# A minibinder against a bacterial MmcQ/YjbR family protein

The surface covered by the binder was a stretch of beta sheet and its neighboring loops on a bacterial MmcQ/YjbR family DNA-binding protein. All structures here were modelled, and every effect on binding is a prediction, not a measurement.

Target sequence: MVPRTPKAHPQREAFLAFALTLPEAWEDFPWGESVAKVKKKVFVFFGVELSGALKLCVKLPASGREALELDEAEPAGYGLGKSGWVVIEYGPKEKADPDQVRDWILESYCAVAPKALAAQVE

Starting binder sequence: SLLDKMIETAEDMGGEEAERFKSALEEARRADREEQRRLIEQIKREFPAFYSLFKSGFEKILQ

A model of the two together, with the target as the first chain:
Amino acid sequence: MVPRTPKAHPQREAFLAFALTLPEAWEDFPWGESVAKVKKKVFVFFGVELSGALKLCVKLPASGREALELDEAEPAGYGLGKSGWVVIEYGPKEKADPDQVRDWILESYCAVAPKALAAQVE
Amino acid sequence: SLLDKMIETAEDMGGEEAERFKSALEEARRADREEQRRLIEQIKREFPAFYSLFKSGFEKILQ
């Protein structure tokens, strides 16, 4: 049998592309995995999972409590705390709601971006 | 170093829990190889979500 190459979750590229449409967003690879940044600040992590799961981490000061009601979400630290970082994971065959994830990425961007840049998107 | 990049990323996230995680990474950076391995095992237990998020970085360090 031909060896199988691990595949990224089918929705990963679309969410990464959306993040990079935001003003002055750029992609960095600090240890080889993708993060999206504005200036020096990270606003979304895109984890690599050998299973093909989609794992992302976003800062959700407004939506974090509601997001944590979902089985796929957990706080990044010990509780939600002041940071508001939430890890969300979708299994390799699980479909994320694309509007919901884009809203989370946007909230995270606005939480860390300079006010002038955040104002351009709201 | 790889730990330097991980520490910088944790700093750039900000927040109380990320700062505690960053401090644990700084301790691991100062340690020799045997102690560093022990400290990374401790980080996995103490910060499981951060460990999972940074997992491929940790795996490269432990190679």
């Amino acid at each position: 049998m031909v060896p199988r190459t691990p595949k990224a979750h089918p929705q990963r590229e679309a969410f990464l592309a959306f993040a990079l449409t935001l003003p002055e967003a750029w992609e960095d690879f600090p240890w080889g995995e993708s993060v999206a940044k504005v200036k020096k600040k990270v606003f979304v992590f895109f984890g690599v999972e050998l299973s093909g799961a989609l794992k992302l981490c976003v800062k959700l000061p407004a939506s974090g409590r509601e997001a944590l009601e979902l089985d796929e979400a957990e706080p990044a630290g010990y509780g939600l705390g002041k940071s508001g970082w939430v890890v969300i994971e979708y299994g390799p065959k699980e479909k994320a709601d694309p509007d919901q994830v884009r809203d989370w990425i946007l909230e995270s961007y606005c939480a860390v971006a300079p006010k002038a840049l955040a104002a351009q998107v709201e | 170093s790889l730990l330097d990049k991980m520490i910088e990323t944790a700093e750039d996230m900000g927040g109380e829990e990320a700062e505690r995680f960053k401090s644990a990474l700084e301790e691991a950076r100062r340690a020799d190889r045997e102690e560093q391995r022990r400290l990374i095992e401790q980080i996995k237990r103490e910060f499981p979500a951060f460990y999972s998020l940074f997992k491929s970085g940790f795996e490269k360090i432990l190679q």

The target's strands presented Phe45, Cys57 and Trp85, with Trp31 in one loop and Ala76, Gly77 and Tyr78 in another. The 63-residue binder met this surface mainly through helices 1 and 4. Each variant made one swap in the working design, the best sequence up to that point.

## Asp12 to Glu

Binder Asp12, in helix 1, lay against target Lys40. According to the prediction, Glu made the binder no better or worse at holding the target, and Asp stayed. The longer acid kept that contact and formed a salt bridge with target Lys37, but water may have offset the benefit, as it often does for surface ion pairs.

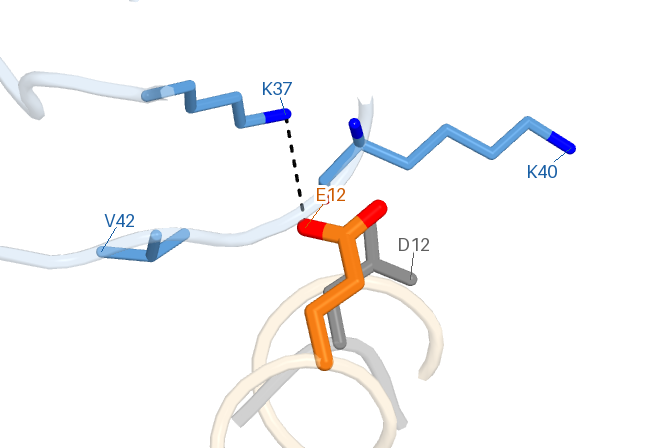
Asp12 to Glu near target Lys37, Lys40 and Val42, with the old side chain gray, the new one orange and target residues blue. Only one of the repeated predictions is pictured each time, with dashes for its possible hydrogen bonds; the text goes by what most predictions agree on, which may be fewer bonds.

## Phe50 to Leu

Binder Phe50, in helix 4, rested on target Ala76 and Gly77. Leu was predicted to be neutral for binding and was not kept. It lost Gly77 but still packed on Ala76, with which it made a backbone hydrogen bond, so an aromatic ring seemed dispensable here.

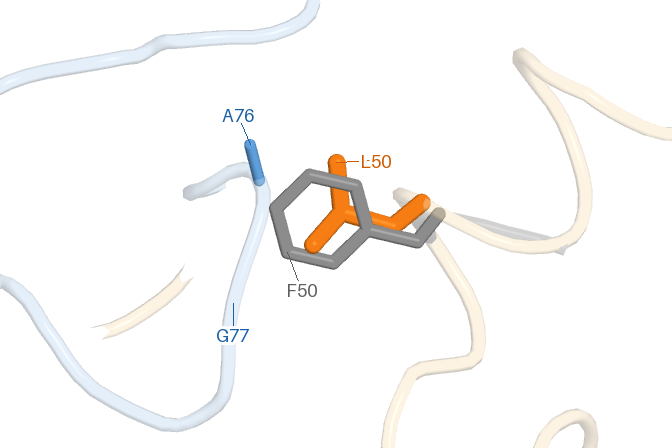
Phe50 to Leu beside target Ala76 and Gly77.

## Phe54 to Ile

Binder Phe54, in helix 4, touched target Trp31 and Phe45. Following the swap to Ile, the target was expected to be bound about as well as before, and Phe remained. Ile reached only Trp31, and binder Asp12 left target Lys40. Neither lost contact appeared essential.

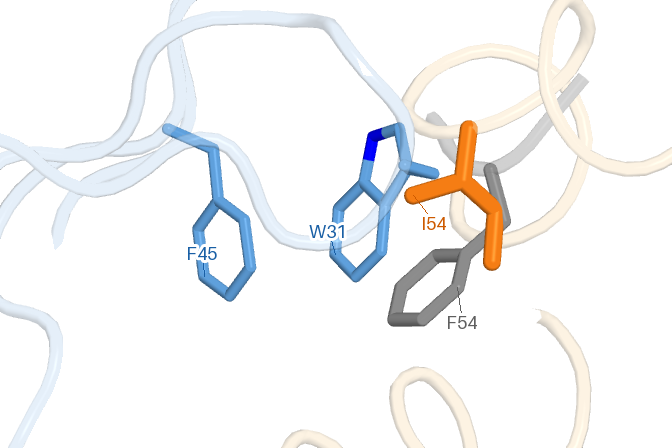
Phe54 to Ile with target Trp31 and Phe45.

## Met13 to Leu

Binder Met13, in helix 1, packed on target Trp85 and made a backbone hydrogen bond to it. The Leu variant, modelled in complex, seemed no different as a binder and was set aside. Leu preserved both interactions and added target Phe45, while binder Phe54 lost Phe45. This and other small rearrangements may have cancelled out.

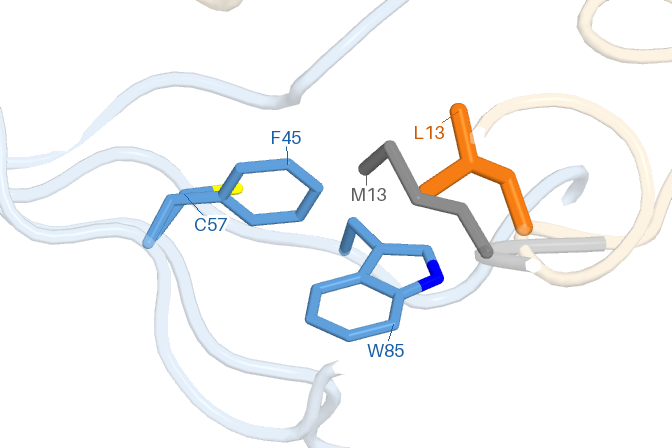
Met13 to Leu among target Phe45, Cys57 and Trp85.

## Leu53 to Tyr

Binder Leu53, in helix 4, sat on target Phe45 and Cys57. Introducing Tyr lowered the predicted affinity, so Leu was retained. The variant could not be placed reliably on the target, leaving its contacts unknown. A long, rigid ring with a polar tip may have been hard to bury against the sheet.

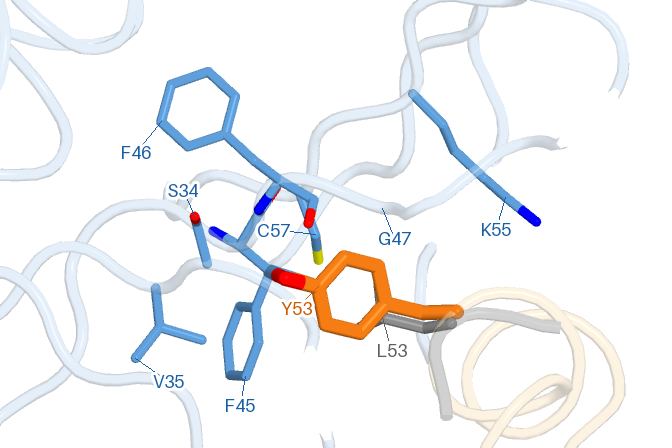
Leu53 to Tyr with target residues including Phe45, Lys55 and Cys57.

## Glu17 to Ala

Binder Glu17, in helix 2, touched target Gly77. According to the prediction, Ala made the binder far better at holding the target, and this variant became the working design.

Ala packed on both Gly77 and Tyr78 of the target. Elsewhere, binder Asp12 moved from target Lys40 to Lys41, and binder Ser56 gained a backbone hydrogen bond to target Glu33. A methyl group probably let the helix settle against the loop without the cost of stripping water from a carboxylate.

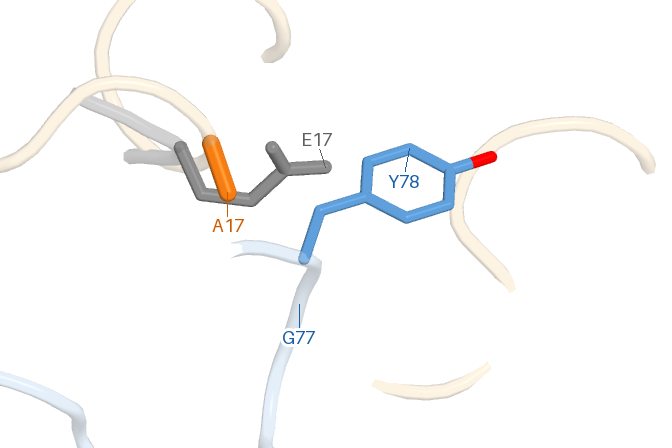
Glu17 to Ala against target Gly77 and Tyr78.

## Phe54 to Tyr

In the new working design, binder Phe54 still contacted target Trp31 and Phe45. Tyr was computed to be unfavorable for binding and was dropped. It touched only Trp31, while binder Ala17 lost target Tyr78 and binder Leu53 lost target Phe45. Accommodating a hydroxyl in these nonpolar surroundings may have disturbed the wider fit.

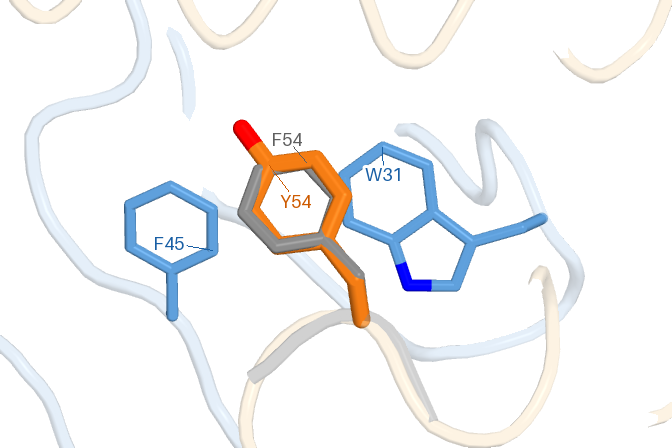
Phe54 to Tyr beside target Trp31 and Phe45.

## Glu8 to Trp

Binder Glu8, in helix 1, now only grazed target Lys40. With Trp in its place, the target was expected to be bound less well, and Glu stayed. The indole found no lasting partner, although binder Phe47 gained contact with target Tyr78. The swap plausibly gave up a weak charge attraction and left a large ring exposed.

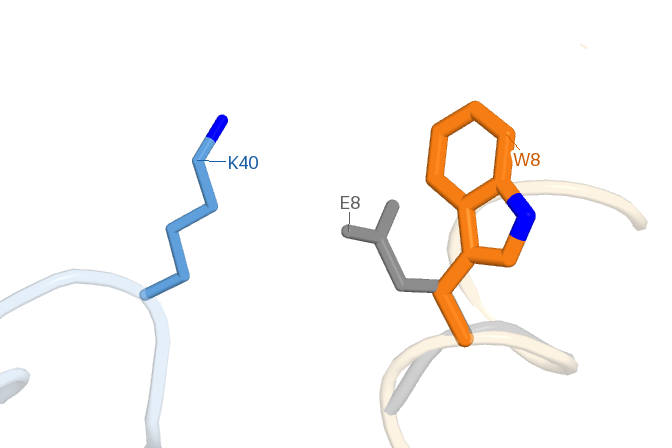
Glu8 to Trp near target Lys40.

## Gly57 to Ile

Binder Gly57, in helix 4, made only glancing contact with target Trp31. The modelled Ile variant appeared a far weaker binder and was discarded.

Ile packed on Trp31, but the whole binder shifted. Binder Leu2 lost target Trp31, binder Ala17 lost target Gly77, and binder Asp12 traded target Lys41 for Lys37 and Val42. Glycine had probably allowed a close approach that a branched side chain obstructed.

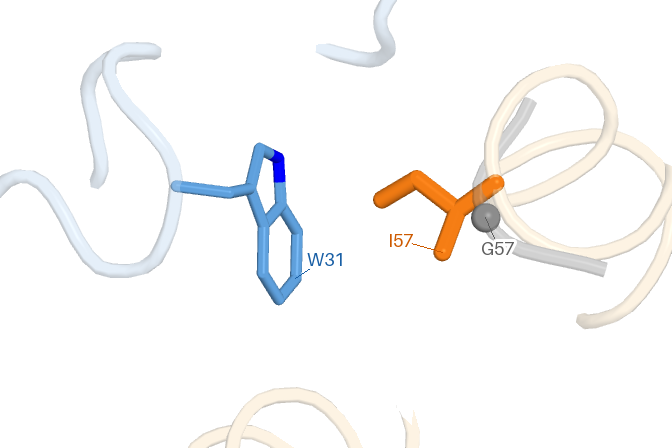
Gly57 to Ile at target Trp31, with the old binder laid onto the new pose.

## Phe54 to Met

The ring of binder Phe54 lay against target Trp31 and Phe45. Introducing Met raised the predicted affinity, and it joined Ala17 in the working design.

Met touched only Trp31. Binder Phe47 gained target Tyr78, and binder Lys60 lost its hydrogen bond to the backbone of target Trp31. The contacts alone did not explain the gain, though a flexible, unbranched chain may have fitted the indole better than Phe, Tyr or Ile.

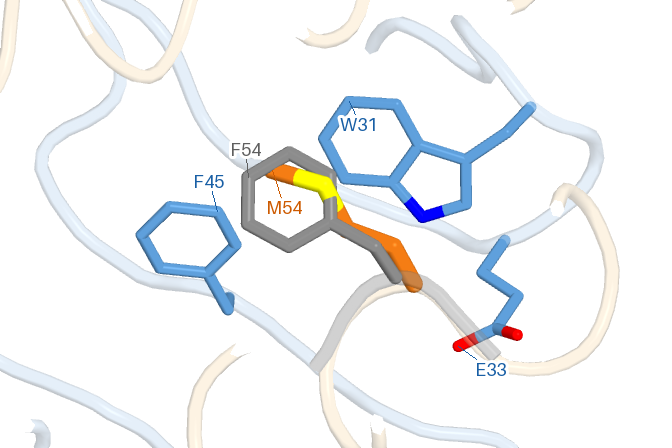
Phe54 to Met with target Trp31, Glu33 and Phe45.

## Ala49 to Trp

Binder Ala49, in helix 4, rested on target Ala76. According to the prediction, Trp made the binder far worse at holding the target, and it was not adopted. Trp covered target Ala76 and Gly77, but binder Ala17, Phe47 and Phe50 lost their contacts with target Gly77, Tyr78 and Ala76, respectively. So large a ring probably wedged its neighbors away from the loop.

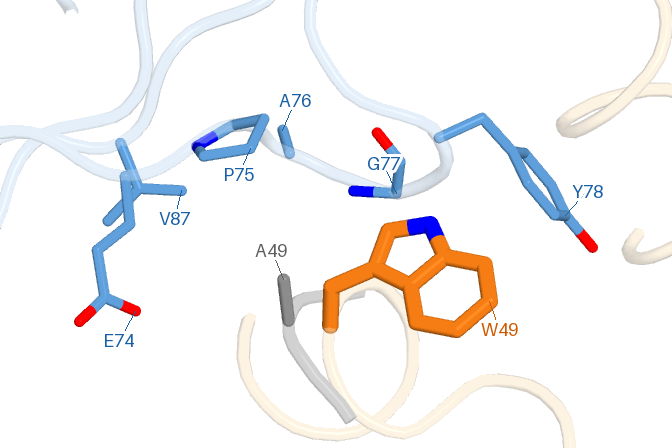
Ala49 to Trp by the target's Glu74 to Tyr78 segment and Val87.

## Glu46 to Met

Binder Glu46, in helix 3, just brushed target Tyr78. Met was predicted to be neutral for binding, and Glu remained. Its contact with Tyr78 was equally faint, suggesting that this position lay too far out for a nonpolar chain to matter.

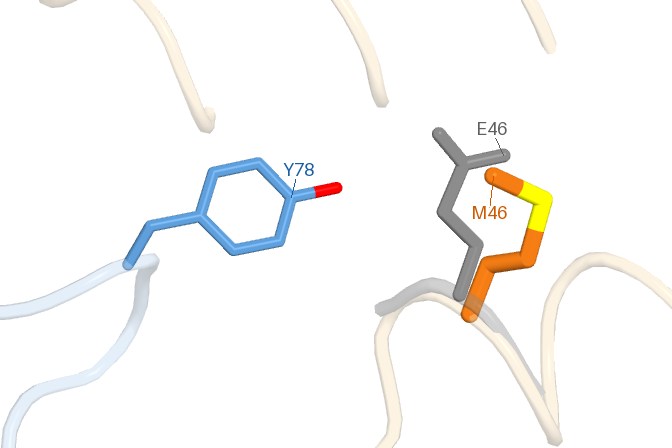
Glu46 to Met near target Tyr78.

## Met54 to Leu

Binder Met54 lay on target Trp31. Following the swap to Leu, the target was expected to be bound less well, so Met was kept. Leu still touched Trp31, and binder Lys60 regained its hydrogen bond there, but binder Met6 lost Trp31 and binder Phe47 lost target Tyr78. Since Leu and Met are similar in size, shape was the likelier cause.

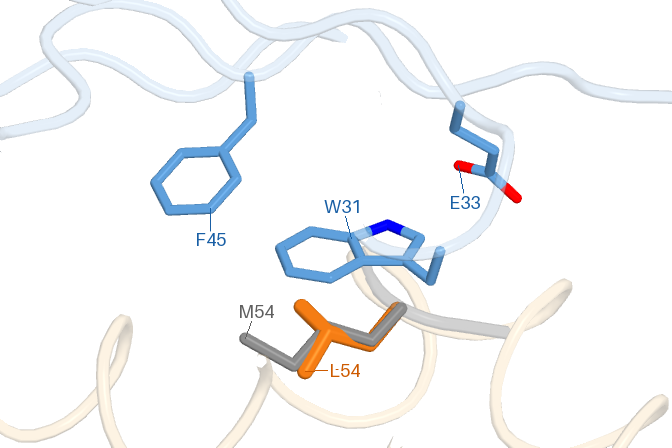
Met54 to Leu with target Trp31, Glu33 and Phe45.

## Ala49 to Ile

The methyl group of binder Ala49 touched target Ala76. The Ile variant, modelled with the target, seemed a stronger binder and became the working design, retaining Ala17 and Met54.

Ile packed on target Glu74 as well as Ala76, and binder Glu16 replaced binder Phe47 against target Tyr78. A medium-sized nonpolar chain apparently filled space that Ala left empty, without the crowding inferred for Trp.

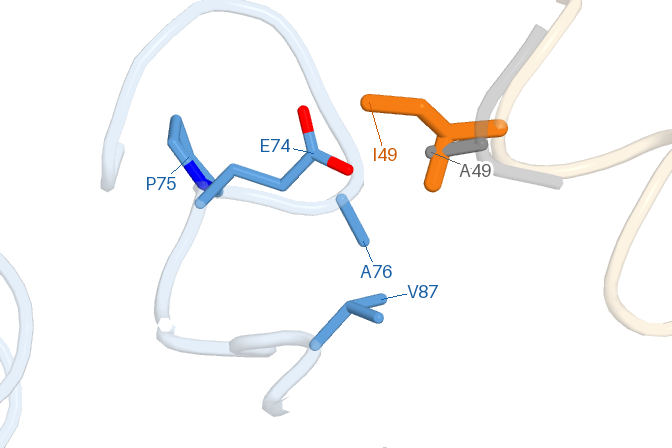
Ala49 to Ile among target Glu74, Pro75, Ala76 and Val87.

## Leu2 to Met

Binder Leu2, at the start of helix 1, leaned on target Trp31. Introducing Met left the predicted affinity about the same, and Leu stayed. Met made the same contact, so either nonpolar chain seemed adequate at this edge.

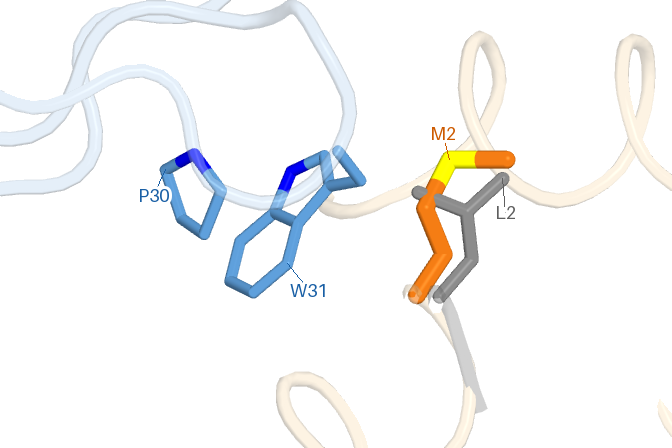
Leu2 to Met beside target Pro30 and Trp31.

## Lys5 to Glu

Binder Lys5, in helix 1, packed on target Pro30. According to the prediction, Glu made the binder no better or worse at holding the target, and Lys was kept. Glu also lay on Pro30, suggesting that the contact relied on the side chain's carbon stem and little on its charge.

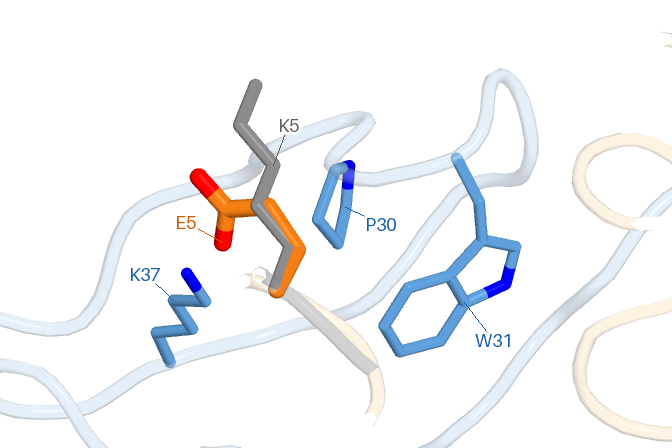
Lys5 to Glu near target Pro30, Trp31 and Lys37.

## The final design

The best design carried Glu17 to Ala, Phe54 to Met and Ala49 to Ile. Its interface was modelled with confidence, and it was predicted to bind far better than the starting sequence.

Final binder sequence: SLLDKMIETAEDMGGEAAERFKSALEEARRADREEQRRLIEQIKREFPIFYSLMKSGFEKILQ

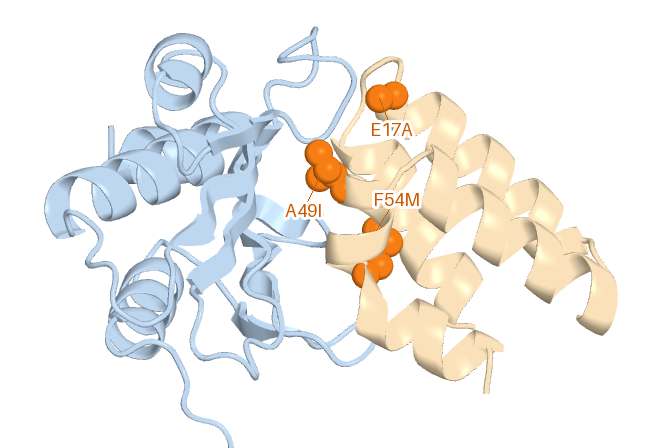
The final complex, with the target pale blue, the binder pale orange and the side chains changed from the start as orange spheres.

## What the target wanted from a binder

The predictions favored closely fitted nonpolar packing. Binder Leu2, Met6, Thr9 and Met54 gathered around target Trp31, with flexible Met preferred at position 54 and glycine leaving room at 57. On the target's sheet, binder Leu53 covered Phe45 and Cys57, while Met or Leu at binder position 13 suited Trp85. Hydrogen bonds from binder Ser52 to target Lys55 and binder Ser56 to target Glu33 accompanied this core, although neither binder residue was varied.

Along the target's Glu74 to Tyr78 segment, the predictions favored a small, uncharged residue at binder position 17 and a medium-sized nonpolar one at 49, with Phe or Leu at 50. They disfavored Tyr at binder positions 53 and 54, Trp at 8 and 49, and Ile at 57. Reversing or removing a peripheral charge at 5 or 46, or adding a salt bridge at 12, made little predicted difference.